Mutations in a nanobody against an Alteromonas DUF3630 protein

The target is a DUF3630 domain-containing protein from Alteromonas: MPPHAANLTHAIQLTEHGVTLALPLPQTPLKTQQWVAQFGARFALNLGEPDWGADRYQIALSNEVVSCLLCIEWLCEAIWLEPLGASQSPQQLHRYLIDRLKTENA

The starting binder is this nanobody, numbered sequentially: EVQLVESGGGLVQPGRSLTLSCAASGFTVSTSSMPWYRQAPGKQRELVAAIMRDRLYYADSVKGRFTISRDNAKNSIYLQMNSLRPEDTALYYCQAGQDHDRPHFYWGQGTQVTVSS

Folding the sequences together gives this model.
């Protein structure tokens, strides 16, 4: 379960290449699908087709203003988002997520 | 100025192959996550493939048939499409980002792929 919005603000961290999510990893395929669906609903992102690997998972998330790939690697214990497209920046993606948290809390 | 030019589309029979190209200017493809999208008439735009720094993405409907690649010397990305099916018929494009302060995507004209008998 994702934490409350205040905890999510601290968990959503800008990096050089995207946005890292400092959150517990879902531990099963079912929990992963549920986790990603809740994330998409929370941030108003449409879910694409998932791409399952042995120790990794990827799914496109998008709407009219953002496009990114959500990535999970269990061996690295990492969840992160990479912006997609030539002019999409990590800063723009991070700002969208943070702004969406403020809107949800108000 | 960021520009992306798609090419390589055409009319082909089922089972044949095409290679799409996306030539970039105004940015370096080697440092970017670069997508290929497609949109069939009456359908939503979908991400088909993407090439990132250390991983690739393919939609399930194209896995094993399509291959995305990058040529940094030509500042281009490619989509090799094998075993084409009629359901692959769509306008294909790579995405250009915003050319102004607004947070909206620009979509180029794309390159049409038509697979039919």
């Amino acid at each position: 379960m994702p934490p409350h919005a205040a905890n999510l603000t601290h968990a959503i961290q800008l990096t050089e290449h995207g946005v890292t999510l400092a959150l517990p990893l879902p531990q099963t395929p079912l929990k992963t699908q549920q986790w990603v669906a809740q994330f998409g609903a929370r941030f108003a992102l449409n879910l694409g087709e998932p791409d399952w690997g042995a120790d990794r998972y990827q799914i496109a998330l998008s709407n009219e203003v953002v496009s990114c790939l959500l990535c999970i690697e269990w061996l690295c214990e990492a969840i992160w988002l990479e912006p997609l497209g030539a002019s999409q920046s990590p800063q723009q993606l991070h700002r969208y997520l943070i702004d969406r948290l403020k809107t949800e809390n108000a | 100025e960021v520009q992306l030019v798609e090419s390589g589309g055409g009319l082909v029979q089922p089972g044949r192959s095409l290679t799409l190209s996306c030539a970039a200017s105004g940015f370096t493809v080697s440092t970017s996550s670069m997508p290929w999208y497609r949109q069939a008439p009456g359908k939503q735009r979908e991400l088909v493939a993407a090439i990132m720094r250390d991983r690739l993405y393919y939609a399930d409907s194209v896995k094993g048939r399509f291959t995305i690649s990058r040529d940094n010397a030509k500042n281009s990305i490619y989509l090799q499409m094998n075993s084409l099916r009629p359901e692959d018929t769509a306008l294909y494009y790579c995405q250009a980002g915003q050319d102004h302060d607004r947070p909206h995507f620009y979509w180029g004209q794309g390159t049409q792929v038509t697979v039919s008998s």

All structures and binding effects described here are computed predictions, not measurements.

Step 1. The binder's Ser32, in CDR1, has no steady contact with the target. What does mutating serine 32 to histidine do?

Result: The mutation is predicted to stabilize the complex, and this variant becomes the current lead. His32 rests against target Ala86, probably because its ring reaches farther than serine can. Elsewhere, binder Leu47 meets target Leu84 and binder Asp54 no longer sits near the like-charged target Glu82, although binder Arg55 loses its hydrogen bond to target Gln58.

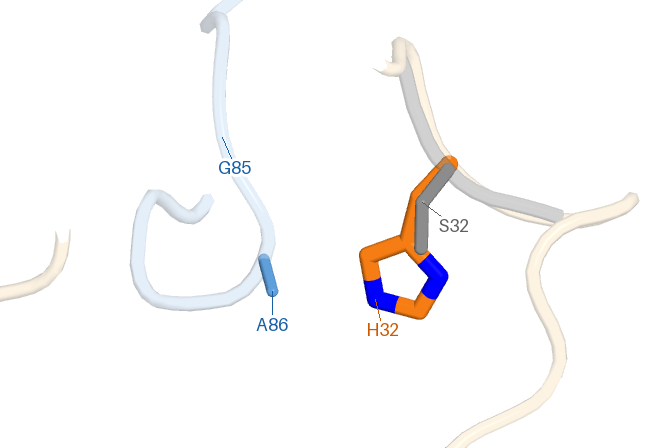
Serine 32 to histidine, with the old side chain gray, the new one orange, and target Gly85 and Ala86 blue. In every panel, a dashed line is a polar contact in that particular model; the description keeps to bonds found in a majority of the models.

Step 2. Binder Arg55 forms a salt bridge with target Glu73 and lies against Trp80, near Arg56. Binder Gln98 grazes target Ser87, and binder His104 touches target Glu64. What follows from changing arginine 55 to aspartate, glutamine 98 to glutamate and histidine 104 to tyrosine?

Result: The set is predicted to destabilize the complex greatly, and the lead stands. No reliable binding arrangement emerges. The added negative charges may be unwelcome on this already acidic surface.

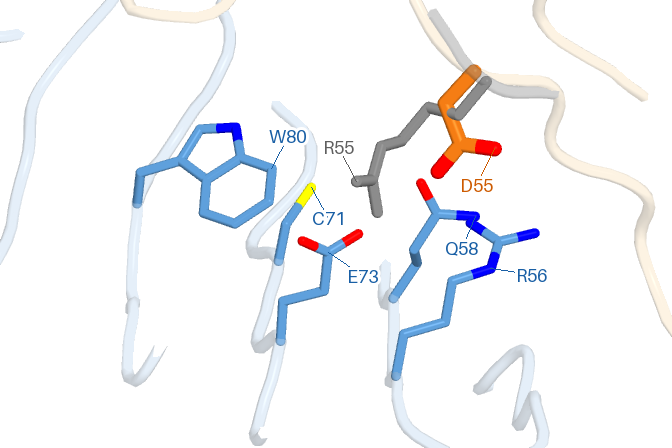
Arginine 55 to aspartate, overlaid on the lead's pose near target Arg56, Glu73 and Trp80.

Step 3. Binder Pro35 sits against target Gly85, while binder Gln98 and His104 border target Ser87 and Glu64. How do proline 35 to glycine, glutamine 98 to tyrosine and histidine 104 to arginine fare together?

Result: They are predicted to destabilize the complex severely and are dropped. The binder's placement becomes uncertain. Trading rigid proline for flexible glycine could loosen CDR1, but that mutation is not isolated.

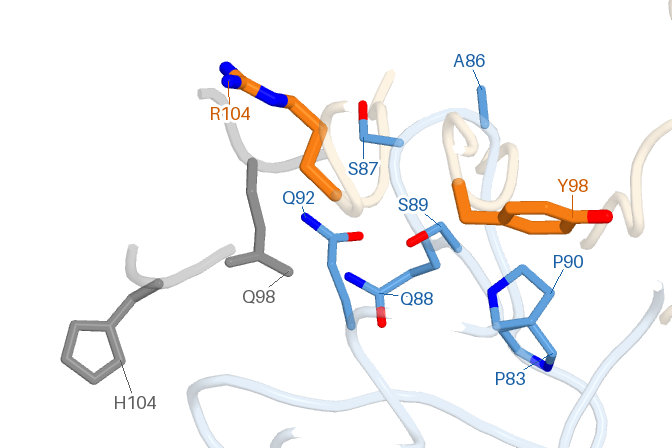
Glutamine 98 to tyrosine and histidine 104 to arginine, overlaid on the lead's pose near target Ser87 and Gln88.

Step 4. Binder Arg55 pairs with target Glu73, and binder Tyr58 and Gly97 brush target Asp51 and Ser87, respectively. What about arginine 55 to aspartate, tyrosine 58 to leucine and glycine 97 to proline?

Result: Strong destabilization is predicted, so the lead is unchanged. No dependable contacts can be read. Charge reversal beside target Glu73 and proline's constraint on the CDR3 backbone are both plausible causes.

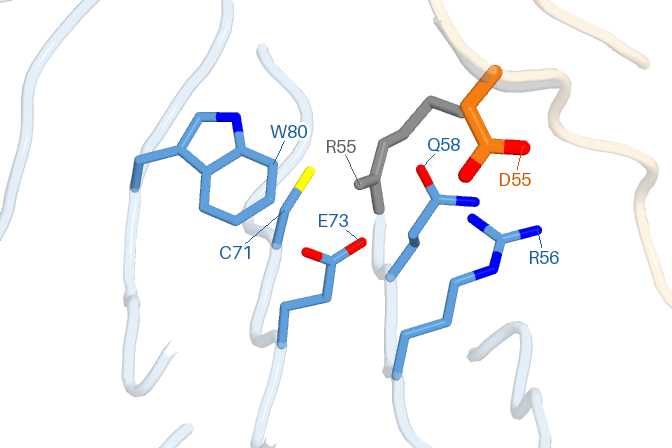
Arginine 55 to aspartate, superposed on the lead's pose beside target Gln58, Glu73 and Trp80.

Step 5. In the binder's CDR2, Met52 touches target Leu69 and Glu82, and Arg55 meets target Glu73 and Trp80. Binder Tyr57 hydrogen-bonds to the backbone of target Glu49 and lies against Asp51 and Leu69. What comes of methionine 52 to phenylalanine, arginine 55 to tyrosine and tyrosine 57 to asparagine?

Result: This combination is predicted to destabilize the complex and is not kept. The binder docks differently, with Phe52 on target Trp80, Tyr55 hydrogen-bonded to target Thr20, and Asn57 bonded to the backbone of target Leu75. These contacts apparently do not repay the loss of the original arrangement.

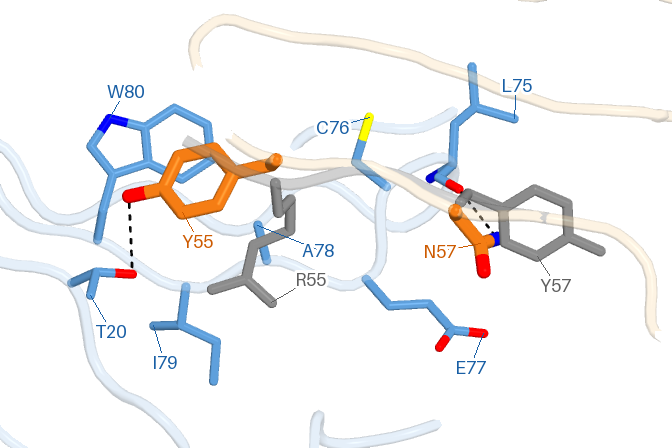
Arginine 55 to tyrosine and tyrosine 57 to asparagine near target Thr20, Leu75 and Trp80, with the old binder laid onto the new pose.

Step 6. Binder Phe27 touches target Ala86, and binder Ser33 shares a backbone hydrogen bond with target Gly85. Binder Phe105 shares one with target Glu64 and nestles against Val65, Val66, Ser67 and Gln88. What is the effect of phenylalanine 27 to histidine, serine 33 to glycine and phenylalanine 105 to histidine?

Result: The mutations are predicted to destabilize the complex sharply and are set aside. The binder finds no clear position, perhaps because more polar rings and a looser backbone fit the target's loops poorly.

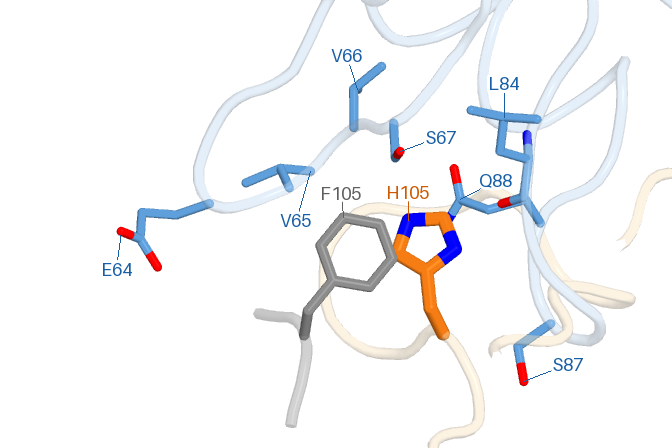
Phenylalanine 105 to histidine, overlaid on the lead's pose near target Val65, Val66 and Ser67.

Step 7. The binder's Pro35 contacts target Gly85, its Gly97 skims target Ser87, and its Phe105 covers target Val65 to Ser67. How does the complex respond to proline 35 to glycine, glycine 97 to alanine and phenylalanine 105 to isoleucine?

Result: It is predicted to be much destabilized, and the lead holds. The docking is unresolved. Branched isoleucine may not lie along the target as a flat ring does, though either partner mutation could be responsible.

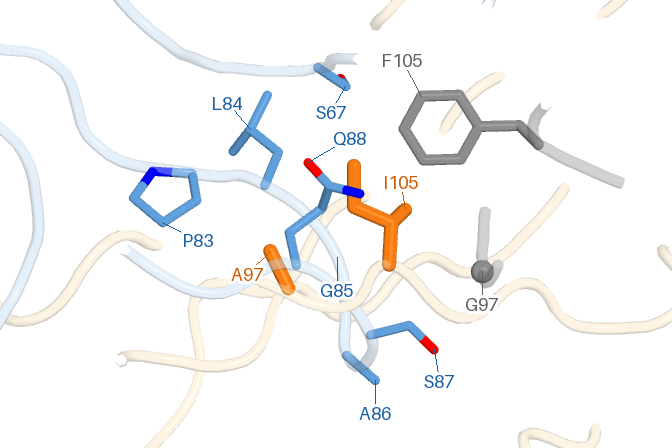
Phenylalanine 105 to isoleucine and glycine 97 to alanine, overlaid on the lead's pose near target Ser67 and Ser87.

Step 8. Binder Gln98 makes only glancing contact with target Ser87. What does glutamine 98 to arginine do alone?

Result: It is predicted to destabilize the complex greatly and is not adopted. No trustworthy pose remains, and the faint original contact does not explain so large an effect.

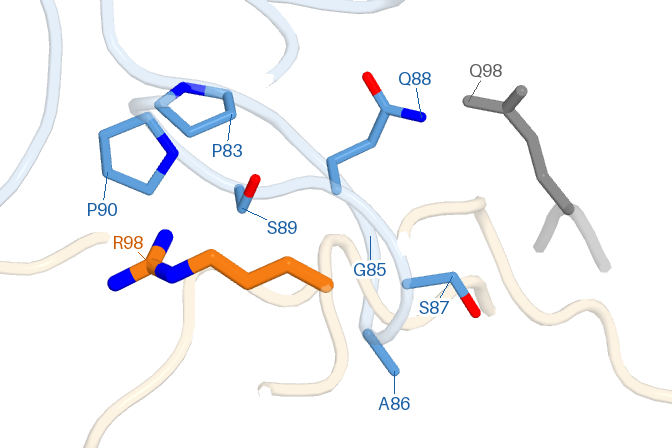
Glutamine 98 to arginine, superposed on the lead's pose near target Ser87 and Gln88.

Step 9. The binder's His32 touches target Ala86, its Tyr57 spans target Glu49, Asp51 and Leu69, and its Phe105 lines target Glu64 to Ser67. What happens with histidine 32 to tyrosine, tyrosine 57 to arginine and phenylalanine 105 to isoleucine?

Result: The prediction is a large destabilization, leaving the lead in place. The binding geometry is uncertain. Removing aromatic rings from both CDR2 and CDR3 may cost too much packing.

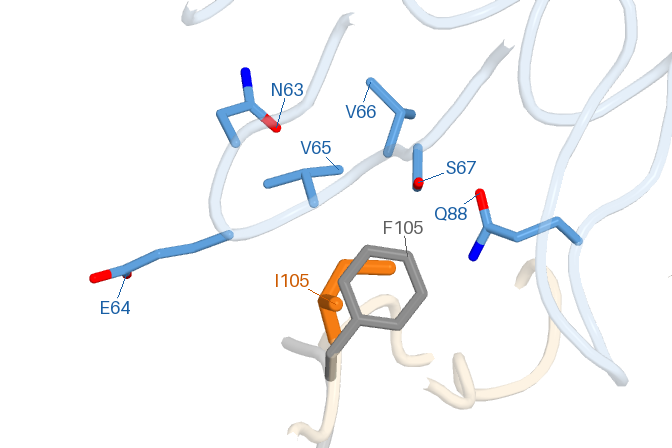
Phenylalanine 105 to isoleucine beside target Glu64, Val65, Val66 and Ser67.

Step 10. Binder Tyr57 rests on target Asp51 and Leu69, while binder His104 and Phe105 lie along target Glu64 to Ser67. How do tyrosine 57 to lysine, histidine 104 to lysine and phenylalanine 105 to isoleucine compare with the current lead?

Result: They are predicted to destabilize the complex heavily and are discarded. The binder cannot be placed reliably. Any attraction between the lysines and the target's acids seems insufficient to replace the rings.

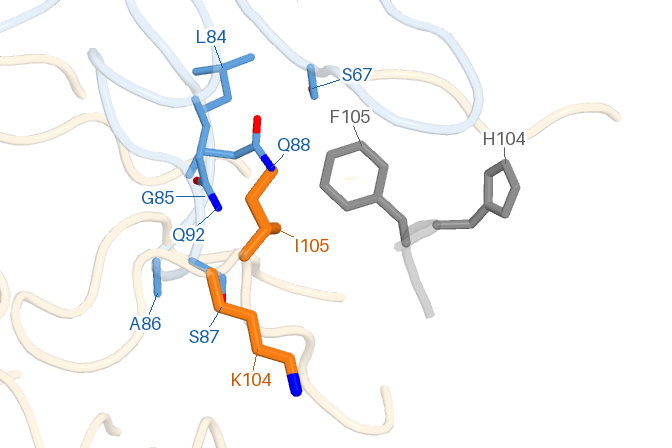
Phenylalanine 105 to isoleucine and histidine 104 to lysine, overlaid on the lead's pose near target Ser67 and Gln88.

Step 11. Binder Ser33 is hydrogen-bonded to target Gly85, backbone to backbone. What does serine 33 to phenylalanine do?

Result: This mutation alone is predicted to destabilize the complex severely, so serine stays. No convincing pose is found. A backbone bond requires close approach, which a bulky ring probably obstructs.

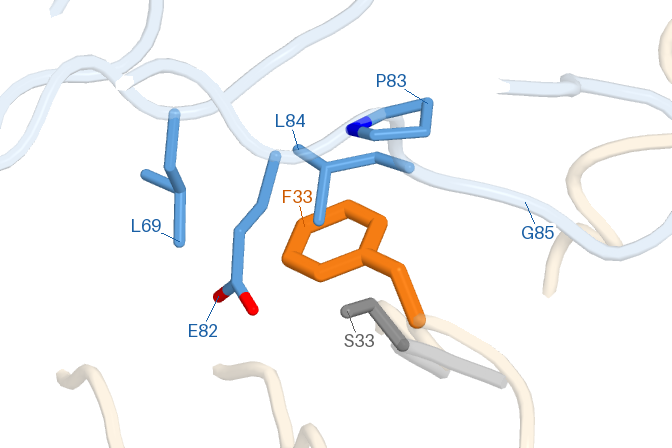
Serine 33 to phenylalanine, overlaid on the lead's pose near target Glu82, Leu84 and Gly85.

Step 12. Binder Arg55 lies near the like-charged target Arg56 while contacting target Glu73 and Trp80. What follows from arginine 55 to leucine?

Result: Leucine is predicted to destabilize the complex greatly, and arginine is retained. The binder has no settled position. Arginine's reach and salt bridge likely outweigh any repulsion from target Arg56.

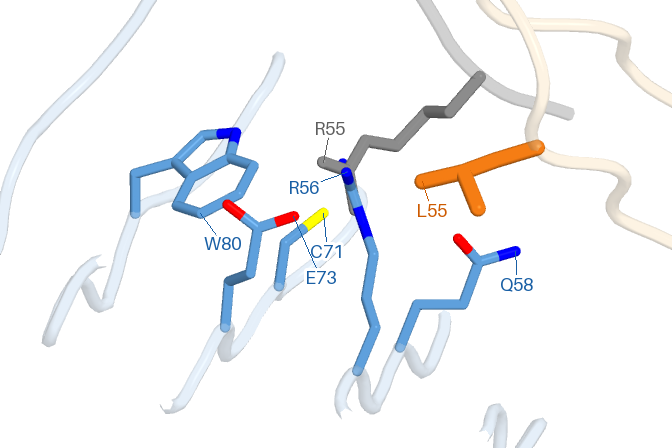
Arginine 55 to leucine beside target Arg56, Glu73 and Trp80.

Step 13. The binder's Phe27 touches target Ala86, its Leu56 backbone bonds to target Gln58, and its Phe105 covers target Val65 to Ser67. What about phenylalanine 27 to leucine, leucine 56 to phenylalanine and phenylalanine 105 to tyrosine?

Result: Together they are predicted to destabilize the complex strongly, and none is kept. Without a credible pose, the contacts cannot explain why such conservative swaps cost so much.

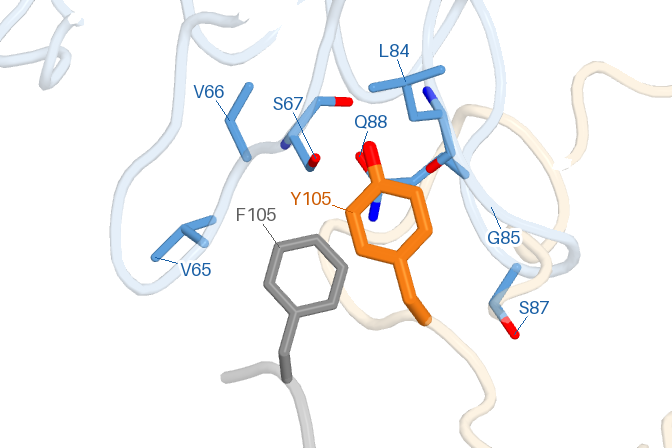
Phenylalanine 105 to tyrosine, superposed on the lead's pose near target Val65, Ser67 and Gln88.

Step 14. Binder Ser33 holds target Gly85 through their backbones. How does serine 33 to isoleucine fare?

Result: A large destabilization is predicted, and the lead remains. As with phenylalanine, the docking is unresolved, suggesting that this position has little room for hydrophobic bulk.

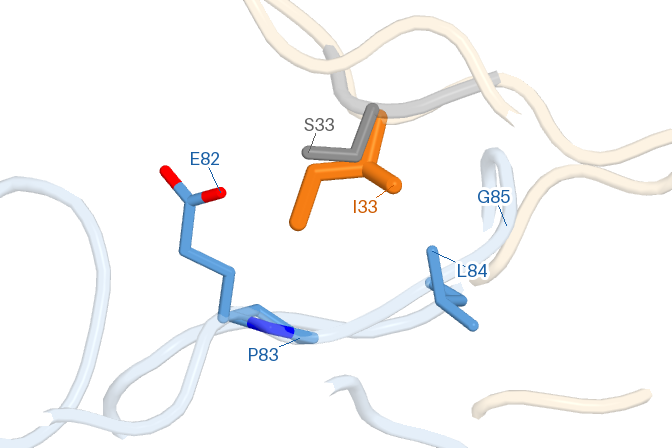
Serine 33 to isoleucine, overlaid on the lead's pose near target Glu82 to Gly85.

Step 15. The binder's Leu56 backbone bonds to target Gln58, its Pro103 brushes target Glu64 and Val65, and its Phe105 contacts target Glu64 to Ser67 and Gln88. What comes of leucine 56 to threonine, proline 103 to leucine and phenylalanine 105 to glutamine?

Result: The set is predicted to stabilize the complex greatly and becomes the current lead. Thr56 and Leu103 keep their predecessors' contacts. Gln105 retains the backbone bond to target Glu64 and the contact with Val65, and adds hydrogen bonds to target Ser67 and the Asn63 backbone. Binder Arg53 and Arg55 gain bonds to target His17 and Gln58, while binder Pro35 leaves target Gly85 and binder Tyr37 loses its bond to target Ser67. The new polar contacts may help, but no single mutation can be credited.

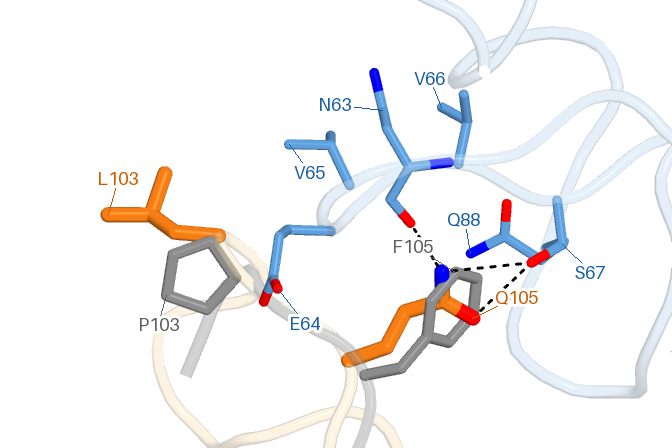
Phenylalanine 105 to glutamine and proline 103 to leucine beside target Asn63 to Ser67.

Step 16. Binder Gln98 now lightly touches target Ser87, Gln88 and Gln92. What does glutamine 98 to arginine do in this setting?

Result: It is predicted to destabilize the complex sharply, so the lead stands. The binder shifts, its Arg98 only grazes target Ser87, and its His32 loses target Ala86. The longer side chain seems to disturb the fit without earning a bond.

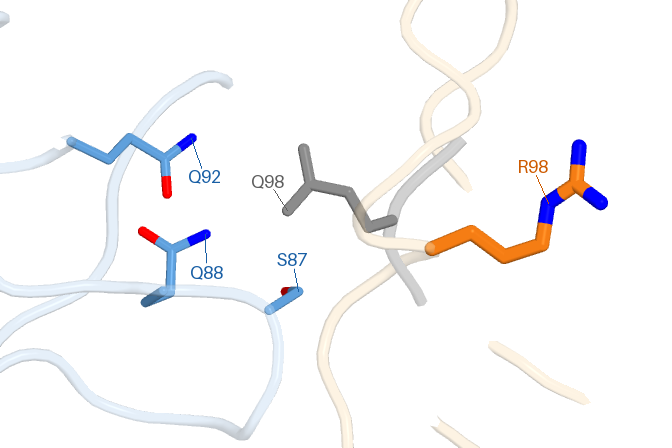
Glutamine 98 to arginine beside target Ser87, Gln88 and Gln92.

Step 17. The binder's Gln98 skims target Ser87, Gln88 and Gln92, its His104 brushes target Glu64, and its Gln105 hydrogen-bonds to target Asn63, Glu64 and Ser67. What is the effect of glutamine 98 to arginine, histidine 104 to arginine and glutamine 105 to phenylalanine?

Result: These mutations are predicted to stabilize the complex, and all pass into the current lead. Arg98 bonds to the backbones of target Val65 and Ser87, Arg104 forms a salt bridge with target Glu64, and Phe105 lies along target Glu64 to Ser67. Binder Ser33 gains contact with target Glu82, as do binder Met34 and Pro35 with target Gly85. Since Arg98 is unfavorable alone, its fit probably depends on the surrounding CDR3 residues.

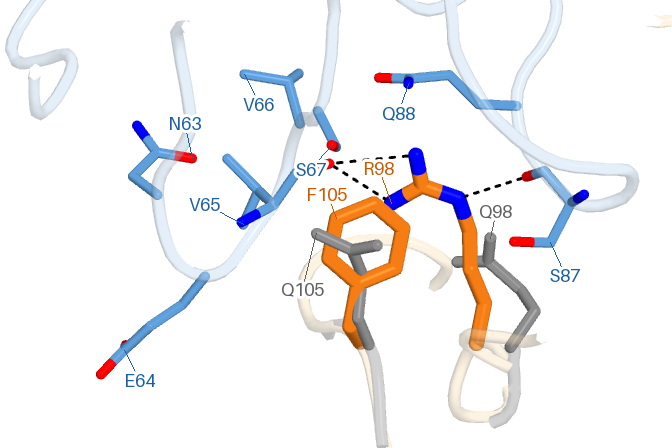
Glutamine 105 to phenylalanine and glutamine 98 to arginine beside target Glu64, Val65 and Ser87.

Step 18. The binder's Tyr57 engages target Glu49, Asp51 and Leu69, its Gly97 grazes target Ser87, and its Phe105 lines target Glu64 to Ser67. How do tyrosine 57 to asparagine, glycine 97 to alanine and phenylalanine 105 to isoleucine fare?

Result: They are predicted to destabilize the complex severely and are dropped. The pose is undetermined, and lost aromatic packing is again a plausible cause.

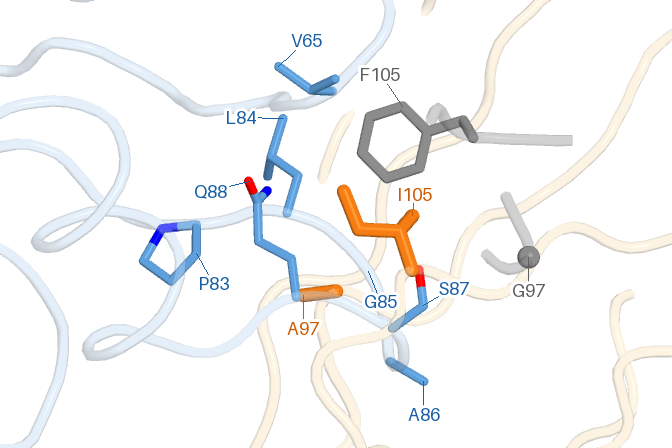
Phenylalanine 105 to isoleucine and glycine 97 to alanine, overlaid on the lead's pose near target Val65 and Ser87.

Step 19. The binder's Ser33 hydrogen-bonds to target Glu82 and Gly85, its Ala59 touches target Glu49, and its Arg104 pairs with target Glu64. What happens with serine 33 to phenylalanine, alanine 59 to proline and arginine 104 to histidine?

Result: Strong destabilization is predicted, and the lead is unchanged. No reliable arrangement emerges. Phe33 may suffice to explain this, given step 11, and removing the salt bridge could add to the cost.

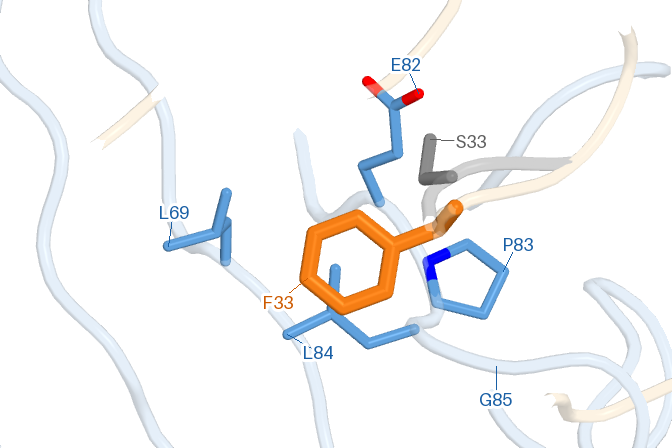
Serine 33 to phenylalanine, superposed on the lead's pose near target Leu69, Glu82 and Gly85.

The best design comes from step 17 and is predicted to form a far more stable complex than the start. It differs by His32, Thr56, Arg98, Leu103 and Arg104: EVQLVESGGGLVQPGRSLTLSCAASGFTVSTHSMPWYRQAPGKQRELVAAIMRDRTYYADSVKGRFTISRDNAKNSIYLQMNSLRPEDTALYYCQAGRDHDRLRFYWGQGTQVTVSS

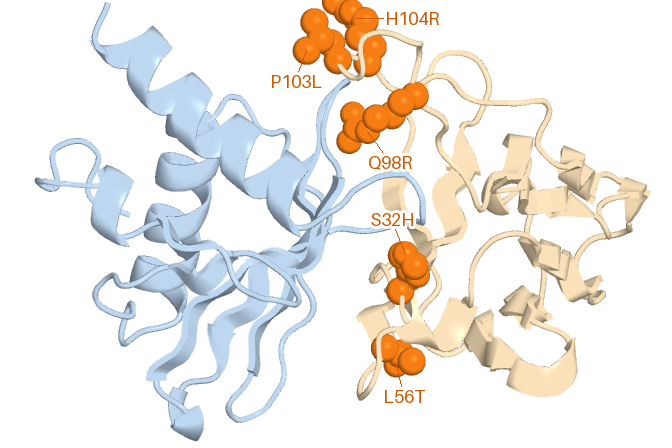
The whole final complex, with the target pale blue, the binder pale orange, and side chains that differ from the start as orange spheres.

The predictions favor a binder that engages this target with all three CDRs. In CDR1, they favor a small, polar Ser33 against target Glu82 and Gly85, with binder Phe27 and Pro35 packed along target Leu84 to Ala86. In CDR2, they favor a long, positive Arg55, which reaches target Gln58, Trp80 and Glu82 in the final model, and an aromatic Tyr57 over target Asp51 and Leu69.

In CDR3, the favored designs keep a backbone bond from position 105 to target Glu64, with either phenylalanine for packing or glutamine for hydrogen bonding. Arg98 is favored only in the design that also carries Thr56, Leu103, Phe105 and Arg104, the last paired with target Glu64.

The predictions argue most directly against hydrophobic bulk at binder position 33, leucine in place of Arg55, and Arg98 introduced alone. Other replacements of Arg55, any tested replacement of Tyr57, glycine at 35 and isoleucine at 105 also look unfavorable, though that evidence comes only from combined mutations.